Minibinder design against a TOBE domain-containing protein

The target is a TOBE domain-containing protein from Alloacidobacterium dinghuense, possibly one domain of a longer chain.

Target sequence: MKISARNVLGGTVKNVTKGAVNAEVTLALQGGETVVSIITNHSVDSLGLHEGSAAHAIIKASEVMVGKNVENAKLSARNVLSGEVARLEPGAVNSEVEIKLAGGTPIVASITKASVRALDLQLGNKVSAIIKASHVLLGV

The site consists mostly of target strands, including Glu84 to Pro90, Glu98, Lys100 and Gly124, along with a helix bearing Lys113 and Arg117 and a loop bearing Gln122 and Leu123.

Starting minibinder, 66 residues: SEPANFSPAERAEYRRAFRRARASGGYGLSESMLEASDAELDRRVDKLLDNTSRSTAEYILARLQQ

The structures and binding effects described here are all predicted by computation, not measured. Each trial makes one replacement in the template, meaning the best design so far. The first template is the starting design, which has no reliable placement on the target.

Trial 1. Glutamate in place of Lys47, in the binder's third helix, ranks about the same. The charge is reversed, but neither version settles into a dependable pose, so there are no contacts to compare. Lys47 stays.

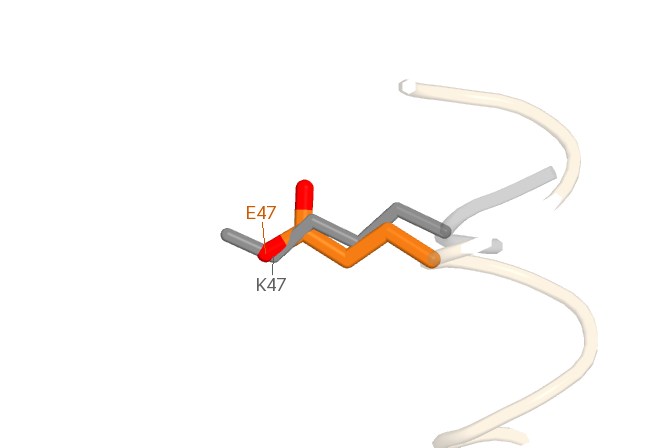
Glutamate in place of Lys47, with the old side chain gray and the new one orange; target residues are blue in the close-ups, but none is near enough to appear here. Dashes in these pictures mark polar contacts in a single prediction; the text follows the consensus of the predictions, so the two can differ.

Trial 2. Glycine in place of Ser30, in a binder loop, is predicted to improve binding greatly. The binder now has a defined pose, with the Gly30 backbone hydrogen-bonded to the backbone of target Leu88. Having no side chain, glycine probably lets the loop bend and lie close against this strand. This design becomes the template.

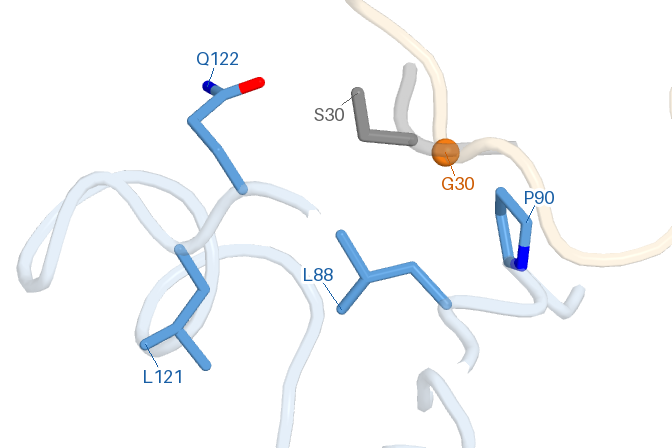
Glycine in place of Ser30, with target Leu88, Pro90, Leu121 and Gln122.

Trial 3. With leucine in place of Arg44, in the binder's third helix, the design ranks better. Arginine hydrogen-bonds to target Gln122, whereas leucine makes no lasting contact with the target. The contacts do not explain the gain, though they show that this bond is dispensable. Leu44 is carried forward.

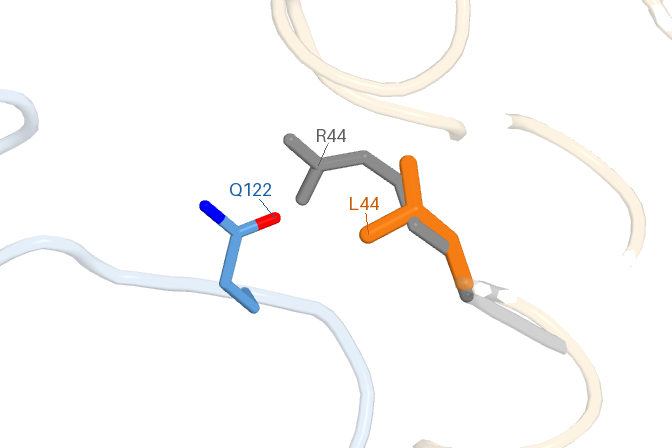
Leucine in place of Arg44, with target Gln122.

Trial 4. Asparagine in place of Ser32, in the binder's second helix, leaves the ranking essentially unchanged. Serine's hydrogen bond to target Gln122 gives way to glancing contact with Asp120 and Gln122, so this bond too seems to count for little. The template keeps Ser32.

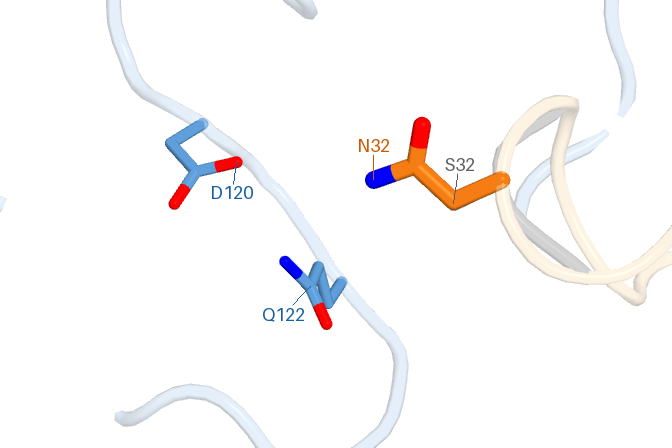
Asparagine in place of Ser32, with target Asp120 and Gln122.

Trial 5. Phenylalanine in place of the binder's Gly30 ranks far worse. Glycine bonds to the backbone of target Leu88, but with phenylalanine the binder cannot be placed reliably at all. There is probably no room for a ring where the two backbones meet. Gly30 remains.

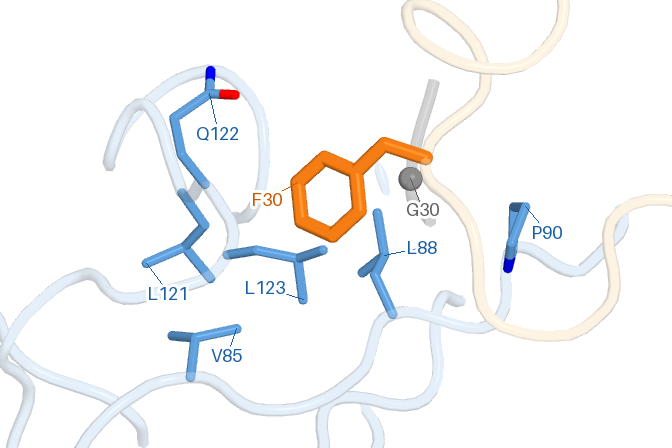
Phenylalanine in place of Gly30, with nearby target residues including Leu88, Pro90 and Leu123.

Trial 6. Tryptophan in place of Met33, in the binder's second helix, is predicted to impair binding. Like methionine, it rests against target Leu123, and it adds a hydrogen bond to Gln122. However, binder Glu31 loses its salt bridge to target Arg117, suggesting that the bulky, rigid ring shifts the helix. Met33 is kept.

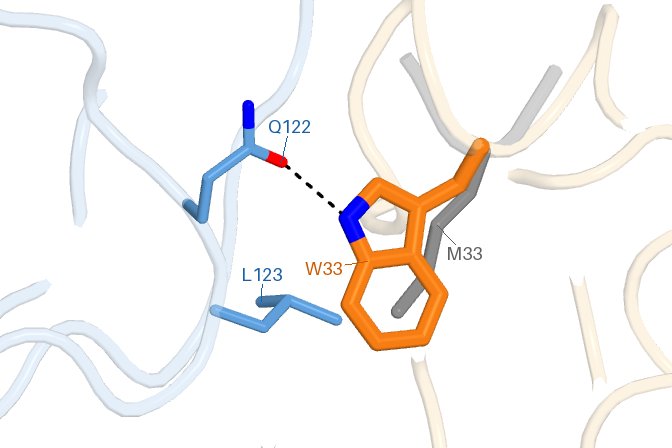
Tryptophan in place of Met33, with target Gln122 and Leu123.

Trial 7. The design ranks far worse with glutamate in place of Thr52, in the loop before the binder's fourth helix. Threonine sits against target Gly124 and hydrogen-bonds to its backbone; glutamate leaves the binder without a dependable pose. A longer, negative side chain may fit poorly in this close approach, near target Glu84. Thr52 stays.

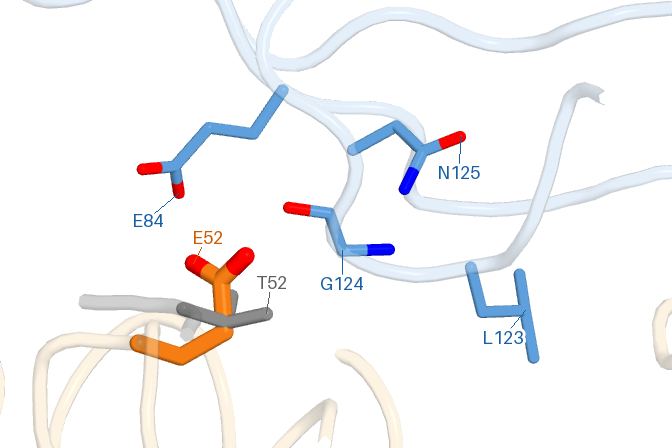
Glutamate in place of Thr52, with target Glu84, Leu123, Gly124 and Asn125.

Trial 8. Histidine in place of Arg63, in the binder's fourth helix, ranks worse. Arginine forms a salt bridge with target Glu98 and lies against Arg87 despite their like charges. Histidine holds no steady contact, probably because it is shorter and mostly uncharged. The template retains Arg63.

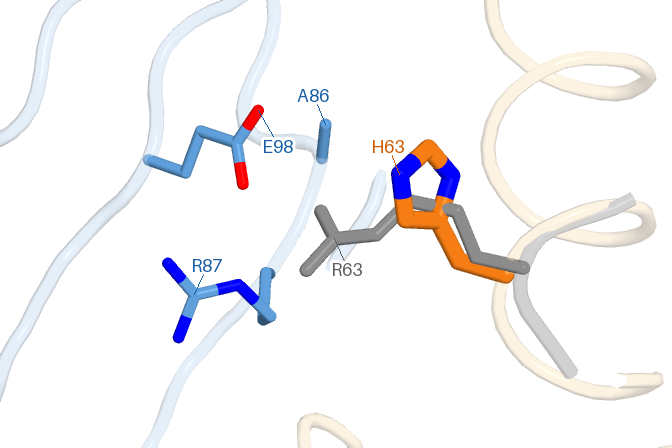
Histidine in place of Arg63, with target Ala86, Arg87 and Glu98.

Trial 9. Methionine in place of Leu48, in the binder's third helix, is predicted to improve binding. Both residues press against target Leu123, so the contacts alone do not account for the difference. The flexible, unbranched methionine may mold to that leucine more closely. Met48 joins Gly30 and Leu44 in the template.

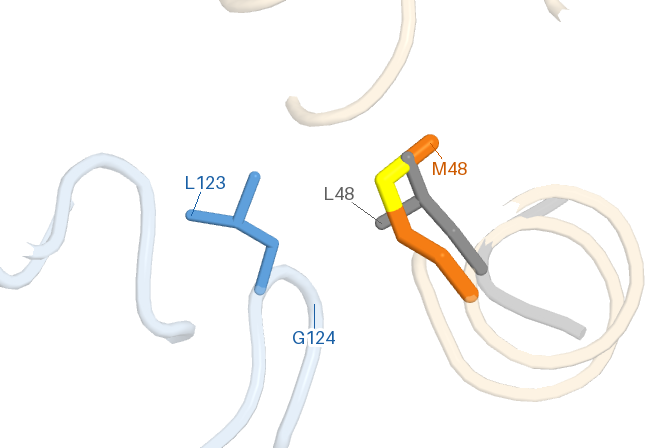
Methionine in place of Leu48, with target Leu123 and Gly124.

Trial 10. Leucine in place of Ile60, in the binder's fourth helix, ranks worse. Isoleucine touches both Ala86 and Leu123 of the target, while leucine reaches only Ala86, and binder Tyr59 stops packing against target Glu98. The two isomers are similarly hydrophobic, so the branching pattern likely matters. Ile60 is kept.

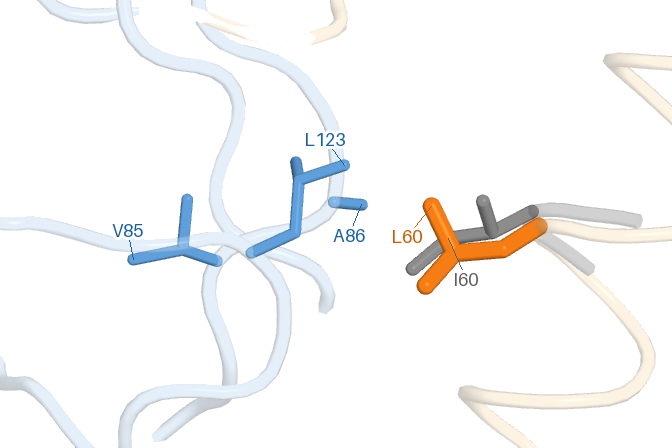
Leucine in place of Ile60, with target Val85, Ala86 and Leu123.

Trial 11. Serine in place of Gly28, in the binder loop that holds Gly30, is predicted to impair binding severely. Glycine's backbone hydrogen-bonds to the target's Leu88 backbone and to Glu89; serine merely leans on Glu89. Binder Leu29 also loses its backbone bond to Leu88, and binder Met33 and Tyr59 lose packing against target Leu123 and Glu98, respectively. Binder Tyr27 gains contacts with target Ala86 and Arg87, but these do not compensate. Even a small side chain appears to disrupt the backbone pairing, and Gly28 stays.

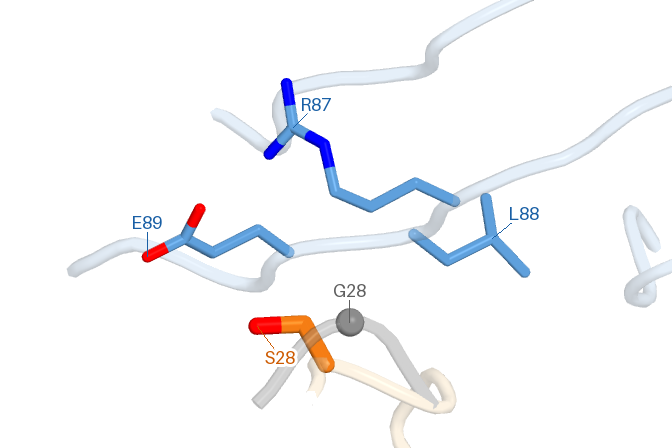
Serine in place of Gly28, with target Arg87, Leu88 and Glu89.

Trial 12. With histidine in place of Ser53, in a binder loop, the design ranks worse. Histidine keeps serine's backbone and side-chain hydrogen bonds to target Glu84 and also packs against it. Binder Tyr27 and Thr56 newly touch target Glu89 and Lys100, respectively. These added contacts leave the decline unexplained. Ser53 remains.

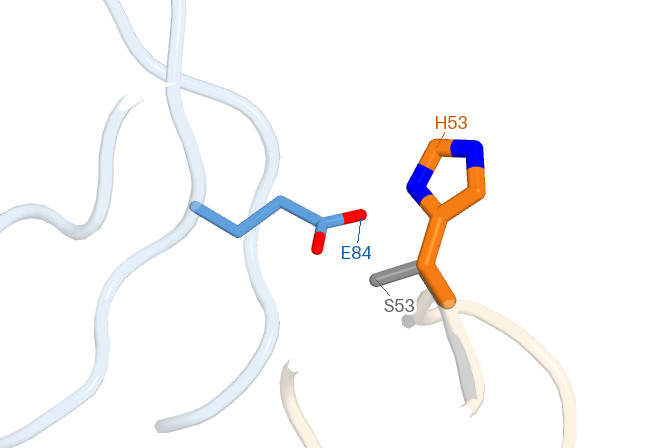
Histidine in place of Ser53, with target Glu84.

Trial 13. Glutamate in place of the binder's Arg63 ranks worse. It removes the like-charge pairing with target Arg87, and binder Tyr27 gains contact with target Glu89, but the salt bridge to target Glu98 becomes an encounter between two negative charges. Since histidine also loses the bridge, that interaction probably explains the preference for arginine, which stays.

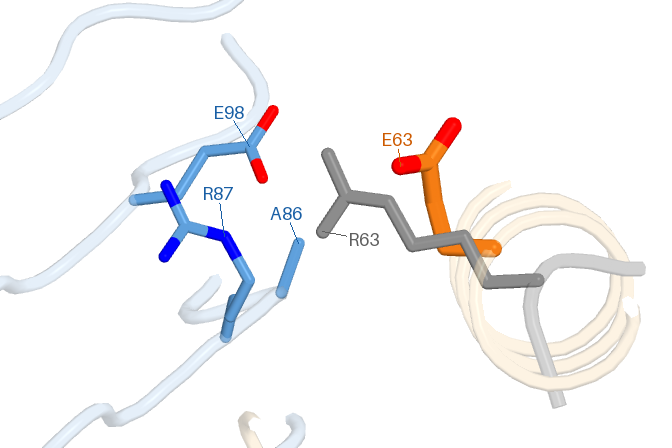
Glutamate in place of Arg63, with target Ala86, Arg87 and Glu98.

Trial 14. Leucine in place of the binder's Gly30 is predicted to impair binding sharply. As with phenylalanine, the pose that bonds glycine to target Leu88 gives way to an uncertain placement. An aliphatic side chain seems to fit no more easily than an aromatic one. The template is unchanged.

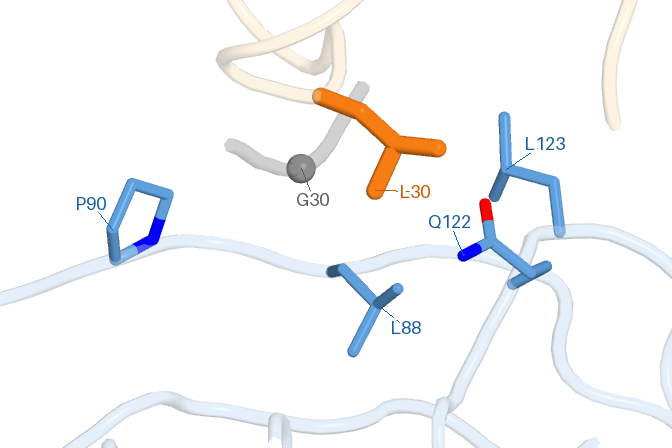
Leucine in place of Gly30, with target Leu88, Pro90, Gln122 and Leu123.

Trial 15. Serine in place of the binder's Ile60 ranks far worse. Packing against target Ala86 and Leu123 is traded for a hydrogen bond to the Ala86 backbone, while binder Thr56 comes to touch Ala86. Leucine keeps part of the packing and suffers less, which suggests that this spot needs hydrophobic bulk spanning both target residues. Ile60 stays.

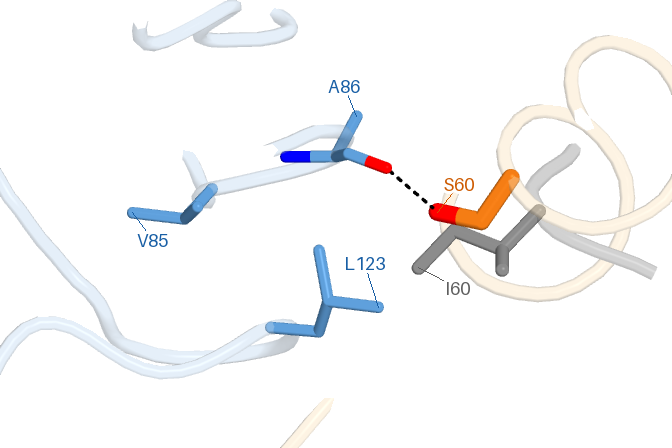
Serine in place of Ile60, with target Val85, Ala86 and Leu123.

Trial 16. Serine in place of the binder's Gly30, restoring the starting residue, ranks far worse. It hydrogen-bonds to target Gln122 instead of pairing with the Leu88 backbone. Binder Tyr27 gains contact with target Glu89, but binder Glu31 loses its salt bridge to target Arg117. Small and large side chains alike do badly here, so the loop probably needs glycine's conformational freedom or its minimal size. Gly30 is retained.

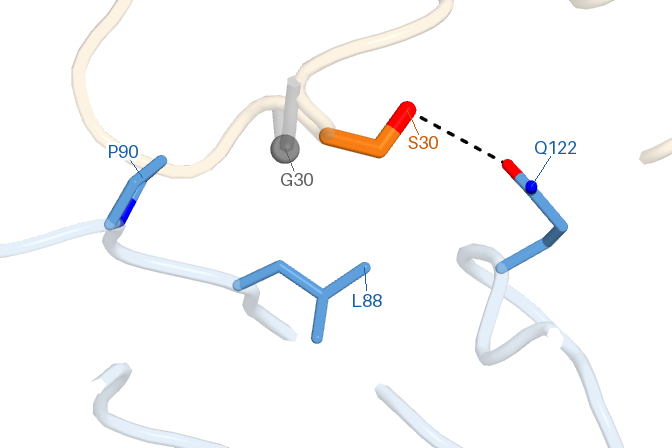
Serine in place of Gly30, with target Leu88, Pro90 and Gln122.

Trial 17. Proline in place of Tyr59, in the binder's fourth helix, is predicted to impair binding heavily. Tyrosine lies across target Ala86, Glu98 and Lys100 and hydrogen-bonds to Glu98, while proline makes no stable contact. Binder Ser55 now bonds to target Lys100 through its backbone instead of its side chain, and binder Leu29 loses its bond to target Leu88. Proline also tends to break helices, so the missing ring and a distorted backbone may both contribute. Tyr59 stays.

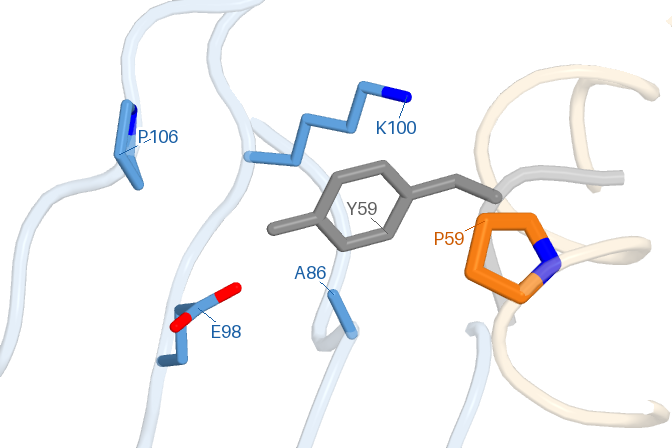
Proline in place of Tyr59, with target Ala86, Glu98, Lys100 and Pro106.

The best design overall is the template from trial 9, carrying Gly30, Leu44 and Met48. It ranks far better than the start, and its interface is predicted with confidence.

Final sequence: SEPANFSPAERAEYRRAFRRARASGGYGLGESMLEASDAELDRLVDKMLDNTSRSTAEYILARLQQ

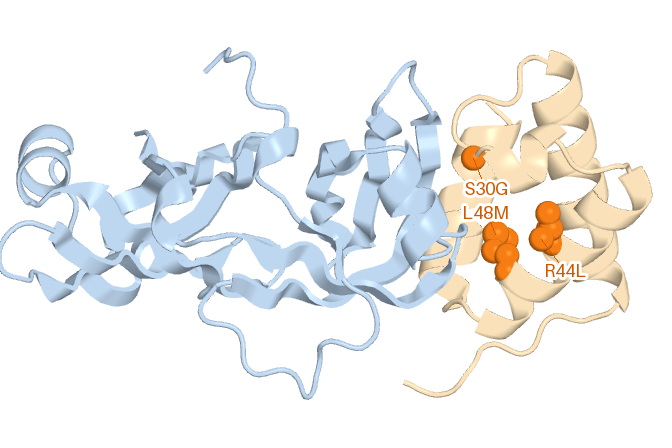
The whole final complex, with the target pale blue, the binder pale orange and the side chains that differ from the start as orange spheres.

The predictions favor a binder whose Gly28, Leu29 and Gly30 pair backbone to backbone with target Leu88. Every side chain tried at positions 28 and 30 ranks far worse than glycine.

They also favor well-fitted hydrophobic side chains around target Leu123, supplied by binder Phe18, Met33, Met48 and Ile60, the last of which also covers target Ala86. Methionine is preferred to tryptophan at 33 and to leucine at 48, and isoleucine to leucine or serine at 60.

Among the polar contacts, the models prefer the binder's small hydroxyl-bearing Thr52 and Ser53 beside target Glu84, and its Tyr59 and positively charged Arg63 against target Glu98. Binder Glu31 forms salt bridges with target Lys113 and Arg117, though it is never varied itself. Glutamate at 52 or 63, histidine at 53 or 63 and proline at 59 are best avoided. Hydrogen bonds to target Gln122 appear optional, and are not worth the loss of backbone pairing or a salt bridge.